Scientist: The target is a rhodanese-like domain-containing protein from Bdellovibrionota: MSNTMMTLKEFHDSHLKLGKNDVILDVRNPGEYQEAHIANALNIPVTEVGSHADELKKYDHVYIHCKRGGRAKTAFDILSGAGLNNLVCVHDAGMDVWIESGYQVVRG

The starting design is an 85-residue minibinder: QLLSKKYEKDLLSLFEKAIELLEKSDYDDLEDFEDIMSRIFNLAVRDFKKNIGKEAFRRIVKEFFKLIRRGERIIRRKQKKKKKQ

This is the structural model for those sequences.
């Protein structure tokens, strides 16, 4: 497997069809996550993702997103540099557009 | 390499300048700060990666996270001042 990029729209269209061993990774701060996040998303702030590399290697695919794409790309580069090959970066947008588009969120 | 060392030095200098500007301004949006700085980091390392070793990349990431934490402290200080006014 190799690391790839996708748009927020592509991610939204497929996110309910992810495999049992796929993970949605939200690299925003906990306050942002608690306010609104994608159901079942794992929250690991971008400043901490490197220390979770071994855990994240075990998934089939790790779908990385954030507020607007910046932190997701940084996390993608850090984890790729740590040897992960299972990464999918949601690069062009994030939770701002997700929420503005009326897509479903969870609080807490 | 000499180019890698120059790029690293220039990048770290930009980090320091960003903190100086943040401190002098009235900017206080913590989440926006992290996203903006992450975008700047991504641009700075894009072409730089071609000429940089793993060790230099790790140093730059470490310095970037120091900058993020330092910026967070500055912003929180500004938010405290607003509440007391």
């Amino acid at each position: 497997m190799s690391n790839t990029m996708m748009t927020l729209k592509e991610f939204h269209d497929s996110h309910l069809k992810l495999g049992k061993n796929d993970v949605i990774l939200d690299v925003r701060n906990p306050g942002e996550y608690q306010e609104a996040h994608i159901a079942n998303a794992l929250n690991i702030p971008v400043t901490e993702v490197g220390s979770h590399a071994d855990e994240l290697k075990k998934y089939d695919h790790v779908y990385i997103h954030c507020k607007r794409g910046g932190r997701a790309k940084t996390a993608f580069d850090i984890l790729s540099g740590a040897g992960l090959n299972n990464l999918v970066c949601v690069h062009d947008a994030g939770m701002d557009v997700w929420i503005e588009s009326g897509y479903q969120v969870v609080r807490g | 390499q000499l180019l890698s060392k120059k790029y690293e030095k220039d990048l770290l200098s930009l980090f320091e300048k960003a903190i100086e500007l943040l401190e002098k301004s009235d900017y206080d949006d913590l989440e926006d700060f992290e996203d903006i700085m992450s975008r700047i980091f991504n641009l700075a390392v894009r072409d730089f990666k071609k000429n940089i070793g793993k060790e230099a990349f790790r140093r730059i990431v470490k310095e970037f996270f120091k900058l993020i934490r330092r910026g967070e402290r500055i912003i929180r200080r500004k938010q405290k001042k607003k509440k007391k006014q």

How does it sit?

Colleague: Its second helix lies along the target's Arg68 loop and the helix after it. The binder's Glu34, Asp32 and Asp35 pair with target arginines, its Asn42 hydrogen-bonds to the target's Gly70 and Thr74, and its fourth helix rests against the target's Thr47 and Ile78. These structures and every effect on binding are computational predictions, not measurements. Each mutant is compared with the best design so far, the template.

Scientist: The binder's Val45 has no steady target contact. Which direction does predicted binding move with arginine in place of Val45?

Colleague: Downward. No reliable pose emerges, so contacts can't explain why.

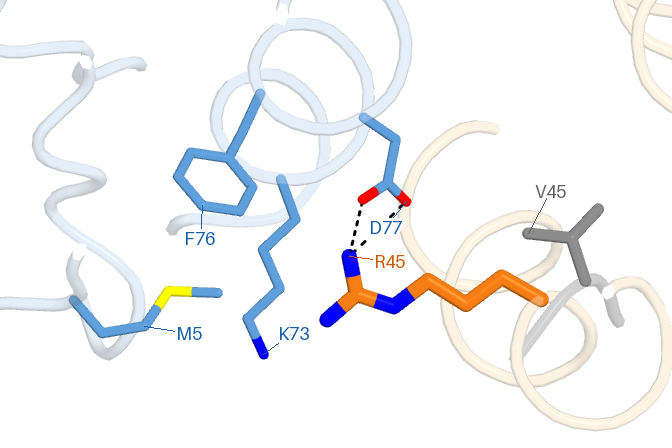
Arginine in place of Val45 near the target's Lys73 and Asp77, with the old side chain gray, the new orange and target residues blue. These views use one predicted model apiece and draw its polar contacts as dashes; a bond that most other predictions lack is treated as absent in the text.

Scientist: Asp32 forms a salt bridge with the target's Arg68. What's the predicted verdict on tyrosine in place of Asp32?

Colleague: Unfavorable: weaker binding. The pose is uncertain, but losing the negative charge is a plausible cause.

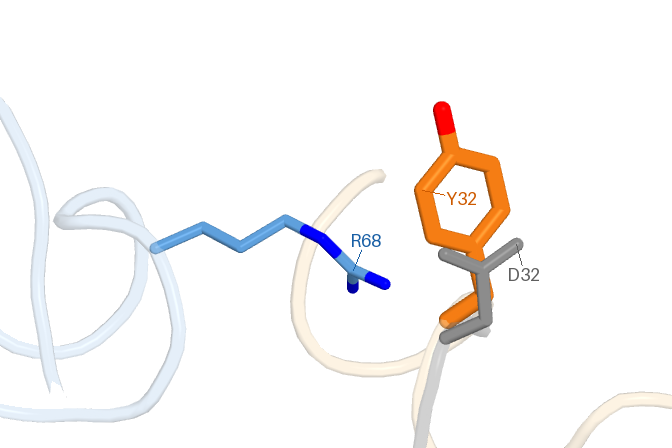
Tyrosine in place of Asp32, with the target's Arg68.

Scientist: Glu34 hydrogen-bonds to the target's Asn29 and pairs with its Arg71. Does alanine in place of Glu34 make the modelled binder stickier?

Colleague: No, about equally sticky, so the template stands. Alanine simply rests against Arg71, suggesting that this salt bridge is dispensable.

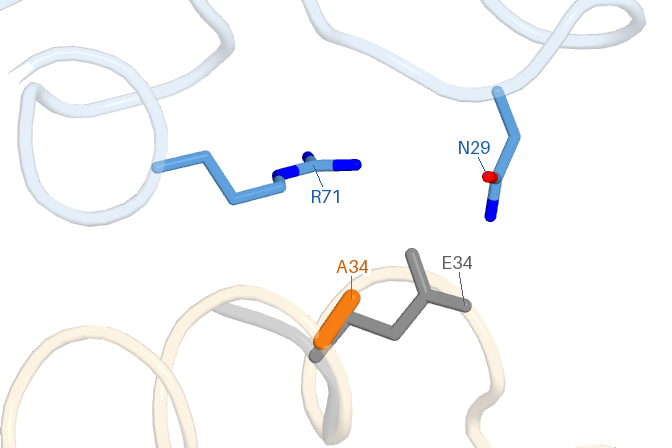
Alanine in place of Glu34, with the target's Asn29 and Arg71.

Scientist: Glu31 lies against the target's Glu32. Does serine in place of Glu31 tighten or loosen the modelled complex?

Colleague: It tightens the complex, and this mutant becomes the template. Serine hydrogen-bonds to Glu32, probably replacing repulsion between acids with a short, favorable contact.

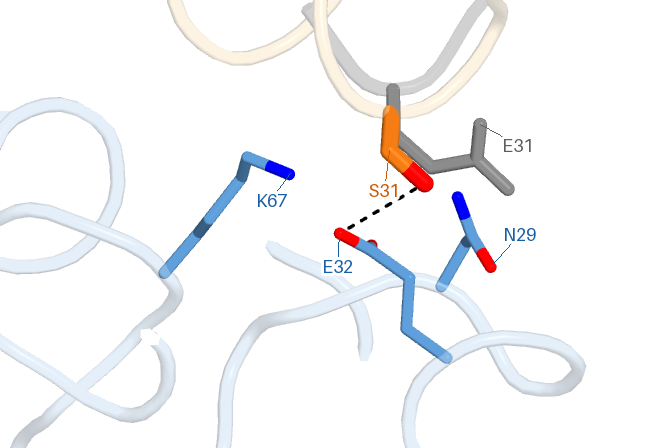
Serine in place of Glu31, with the target's Asn29, Glu32 and Lys67.

Scientist: Leu30 grazes the target's Asn29, while Glu34 pairs with its Arg71, close to its Glu32. Where does predicted binding go with aspartate in place of both Leu30 and Glu34?

Colleague: Sharply downward, with no dependable pose. Extra negative charge near Glu32 may hurt, but neither edit can be singled out.

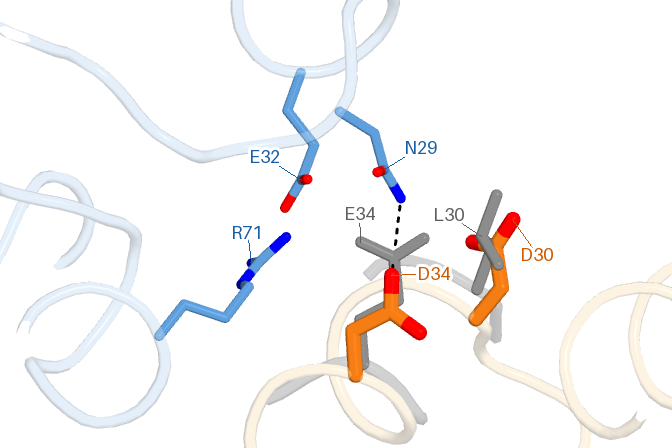
Aspartates in place of Leu30 and Glu34, with the target's Asn29, Glu32 and Arg71.

Scientist: Ser31 hydrogen-bonds to the target's Glu32. What's the computed verdict on glutamine in place of Ser31?

Colleague: Unfavorable: much weaker binding, and an uncertain pose. Glutamine can also donate hydrogen bonds, so its length may be the trouble.

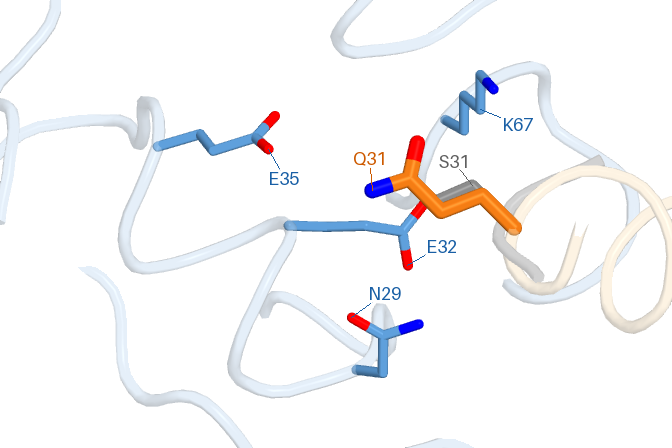
Glutamine in place of Ser31, near the target's Asn29 and Glu32.

Scientist: Leu30 brushes the target's Asn29, and Phe65 covers its Val46, Thr47 and Ile78. Do phenylalanine in place of Leu30 and leucine in place of Phe65 make the modelled binder stickier?

Colleague: No, about equally sticky, and neither edit is kept. Phe30 hardly reaches Asn29, and Leu65 retains only Thr47. The binder's Arg39 and Phe64 gain packing on the target's Gly70 and Thr74, perhaps compensating.

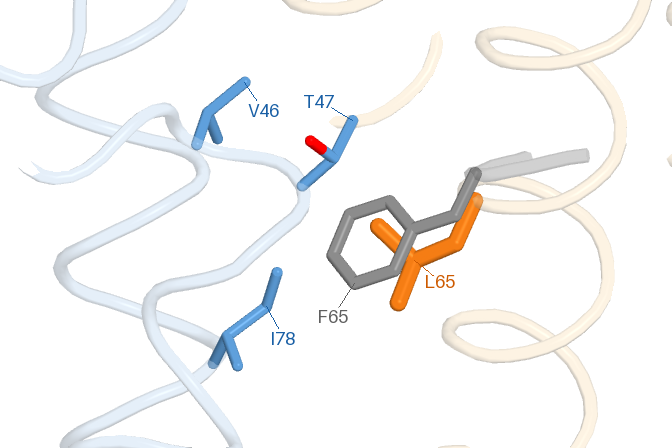
Leucine in place of Phe65, with the target's Val46, Thr47 and Ile78.

Scientist: Glu34 and Ser38 both lean on the target's Arg71. Do lysine in place of Glu34 and aspartate in place of Ser38 tighten or loosen the modelled complex?

Colleague: They loosen it greatly, leaving no trustworthy pose. Lysine might repel Arg71, or aspartate might fit poorly where serine sat.

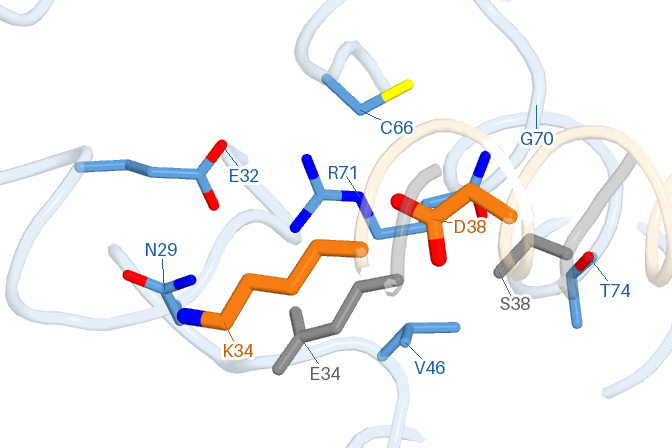
Lysine in place of Glu34 and aspartate in place of Ser38, overlaid on the template's pose near the target's Gly70, Arg71 and Thr74.

Scientist: Tyr27 sits in a binder loop, without steady target contact. Which way does predicted binding move with methionine in place of Tyr27?

Colleague: Upward, giving a new template. Methionine makes no steady contact either. The binder's Phe57 gains packing on the target's Asp77 while its Phe65 leaves the target's Val46, so any effect seems indirect.

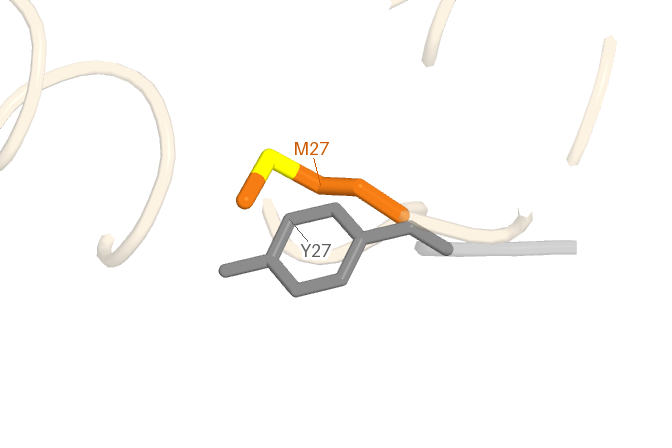
Methionine in place of Tyr27, with no target residue close enough to draw.

Scientist: Glu34 still pairs with the target's Arg71. What's the predicted verdict on asparagine in place of Glu34?

Colleague: Unfavorable: weaker binding. Asparagine leaves Arg71 and hydrogen-bonds to the target's Asn29. Since alanine was tolerated, lost packing on Arg71 may matter more than lost charge.

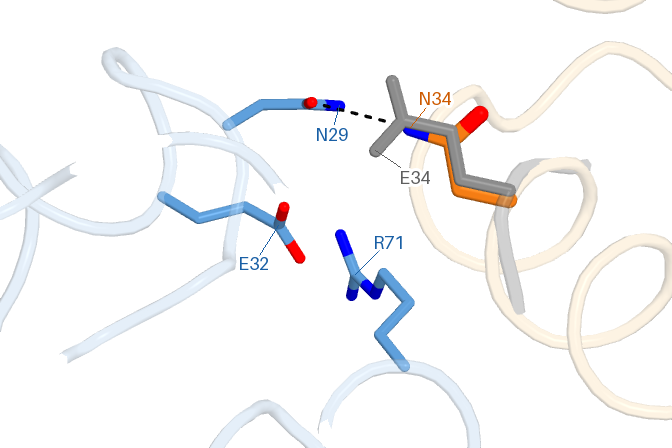
Asparagine in place of Glu34, with the target's Asn29, Glu32 and Arg71.

Scientist: Val45 now just reaches the target's Asp77. On this template, does arginine in place of Val45 make the modelled binder stickier?

Colleague: No, far less sticky. Arginine forms a salt bridge with Asp77, but the binder's Phe57 loses its packing there. A new charge pair needn't repay what it disturbs.

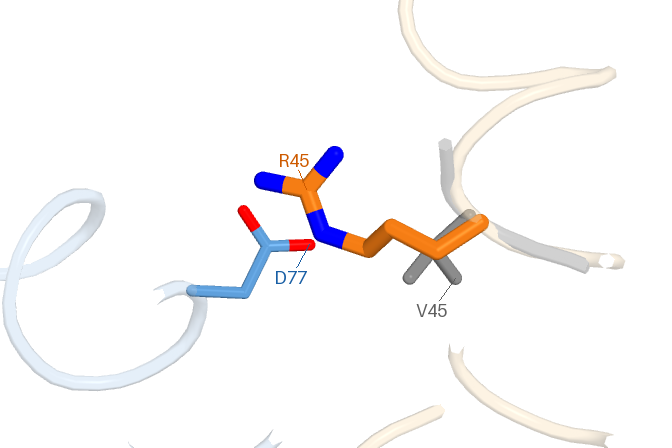
Arginine in place of Val45, with the target's Asp77.

Scientist: At that same spot by the target's Asp77, does lysine in place of Val45 tighten or loosen the modelled complex?

Colleague: It loosens it greatly. Lysine also pairs with Asp77, yet Phe57 keeps its contact, so displacing that ring can't explain both results. Long, positive side chains may simply fit badly here.

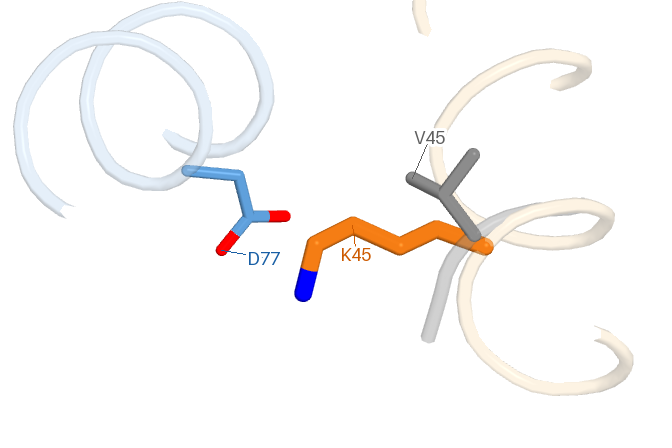
Lysine in place of Val45, with the target's Asp77.

Scientist: Phe48, on the binder's third helix, rests on the target's Gly81. Which direction does predicted binding move with tryptophan in place of Phe48?

Colleague: Upward, and the template takes this edit. Tryptophan also rests on Gly81. Glycine has no side chain, so a broader ring may cover its exposed backbone better.

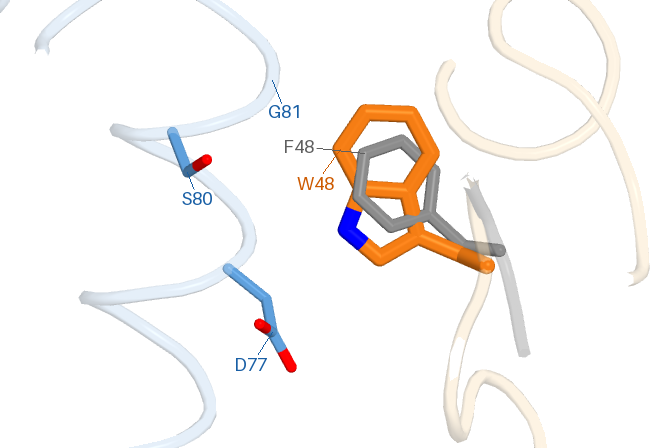
Tryptophan in place of Phe48, with the target's Asp77, Ser80 and Gly81.

Scientist: Ser31 keeps its hydrogen bond to the target's Glu32. What's the computed verdict on glutamate in place of Ser31?

Colleague: Unfavorable: much weaker binding, with no reliable pose. This reversion restores both length and like charge beside Glu32, and the glutamine mutant suggests length alone can hurt.

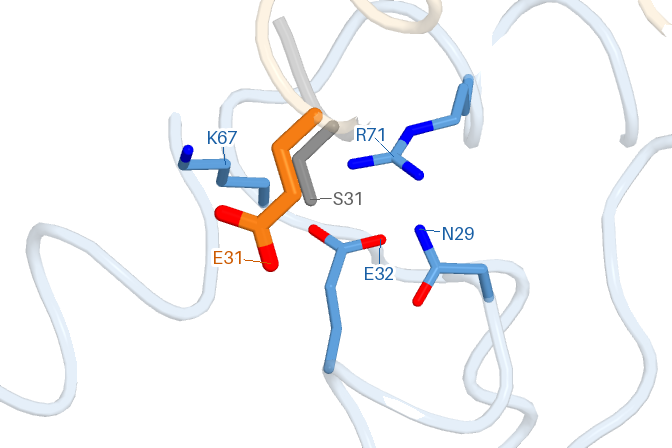
Glutamate in place of Ser31, overlaid on the template's pose near the target's Glu32 and Lys67.

Scientist: Asn42 hydrogen-bonds to the target's Gly70 and Thr74 and touches its Lys73, while Phe65 meets its Thr47 and Ile78. Do serine in place of Asn42 and histidine in place of Phe65 make the modelled binder stickier?

Colleague: No, far less sticky. Serine bonds to Thr74 and the target's Asp77 but loses Gly70 and Lys73. Histidine bonds to Thr47's backbone but leaves Ile78. Either serine's shorter reach or histidine's polarity could be responsible.

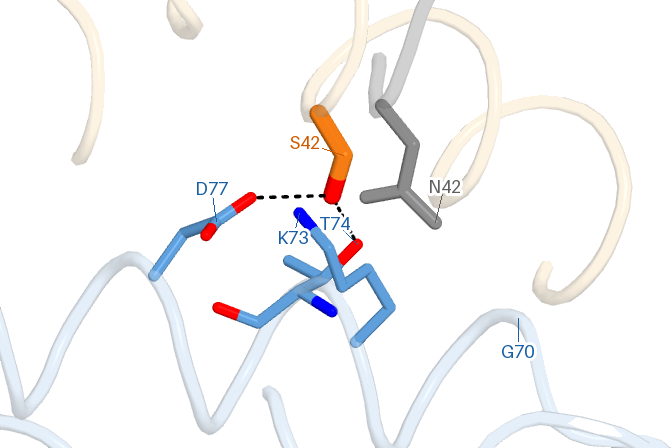
Serine in place of Asn42, with the target's Gly70, Lys73, Thr74 and Asp77.

Scientist: Back to Glu34, lying against the target's Arg71. Does aspartate in place of Glu34, on its own, tighten or loosen the modelled complex?

Colleague: It loosens it. Like asparagine, aspartate trades Arg71 for the target's Asn29, and the binder's Asp32 and Arg39 lose their bonds to the target's Arg68. Short polar groups here may pull the helix out of position.

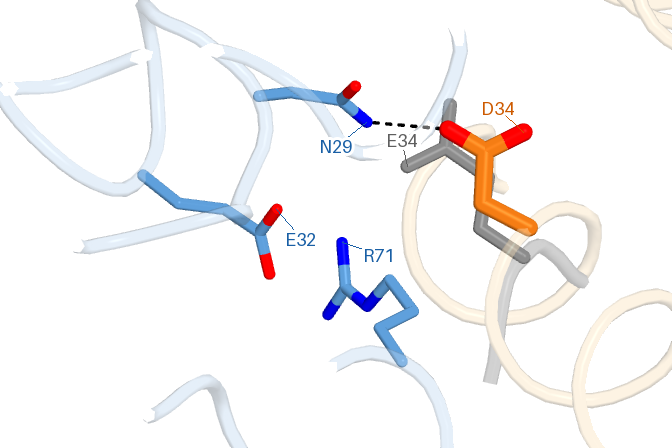
Aspartate in place of Glu34, with the target's Asn29, Glu32 and Arg71.

Scientist: Asp35 pairs with the target's Arg68, and Arg39 hydrogen-bonds to that residue's backbone. Where does predicted binding go with glycine in place of Asp35 and lysine in place of Arg39?

Colleague: Sharply downward. Both bonds vanish, and lysine puts its positive charge near Arg68. Glycine may also destabilize the helix, though the edits can't be separated.

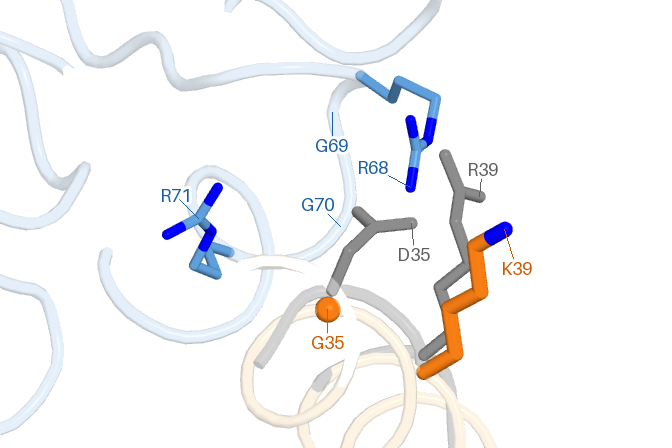
Glycine in place of Asp35 and lysine in place of Arg39, with the target's Arg68, Gly70 and Arg71.

Scientist: Glu34 sits between the target's Arg71 and Glu32, and Phe65 touches its Thr47 and Ile78. What's the predicted verdict on leucine in place of both Glu34 and Phe65?

Colleague: Favorable: stronger binding, and both edits join the template. Leu34 only skims Arg71 and the target's Asn29, and Leu65 keeps Thr47. The binder's Asp35 now also pairs with Arg71, and its Trp48 gains a hydrogen bond to the target's Asp77. Removing an acid near Glu32 may help, but neither edit earns the credit alone.

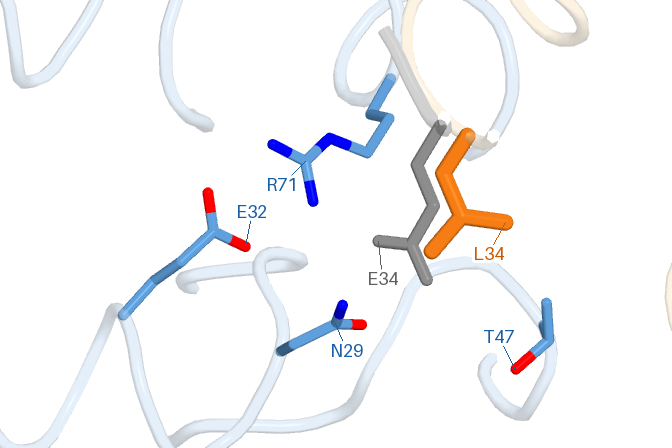
Leucine in place of Glu34, with the target's Asn29, Glu32, Thr47 and Arg71.

Scientist: Phe57 lies across the target's Asp77 and Gly81. Does valine in place of Phe57 make the modelled binder stickier?

Colleague: No, far less sticky. Valine makes no steady contact, the binder's Trp48 loses Asp77, and its Arg58 loses a hydrogen bond to Gly81's backbone. The ring probably supports this whole patch.

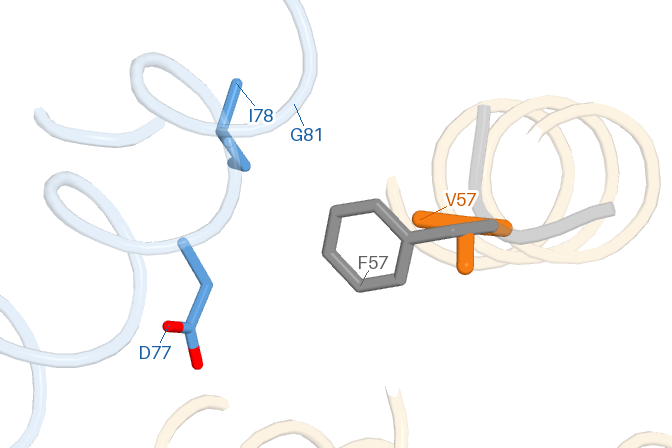
Valine in place of Phe57, with the target's Asp77, Ile78 and Gly81.

Scientist: Which design comes out best overall?

Colleague: The template carrying Met27, Ser31, Leu34, Trp48 and Leu65. It has a confidently modelled interface and is predicted to bind far better than the start: QLLSKKYEKDLLSLFEKAIELLEKSDMDDLSDFLDIMSRIFNLAVRDWKKNIGKEAFRRIVKEFLKLIRRGERIIRRKQKKKKKQ

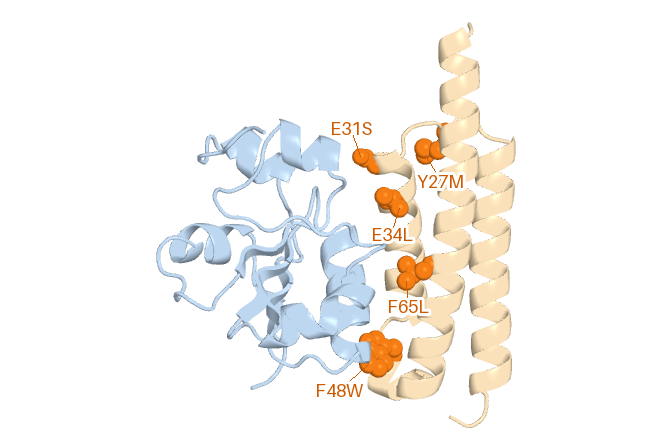
The final complex, with the target pale blue, the binder pale orange and the changed side chains as orange spheres.

Scientist: So what does this target want from a binder?

Colleague: The predictions favor large aromatics at binder positions 48 and 57, covering the target's Asp77 and Gly81, and a small hydrogen-bonding residue at 31, facing its Glu32. The best design also keeps Asp35 between the target's Arg68 and Arg71, Ser38 and Asn42 along its Thr74, and nonpolar packing from positions 41, 61 and 65, though none of these is tested alone. Position 34 accepts nonpolar side chains, and methionine at 27 seems to help indirectly. The predictions argue against long side chains at 31, tyrosine for the acid at 32, asparagine or aspartate at 34, and arginine or lysine at 45, even when they form a salt bridge.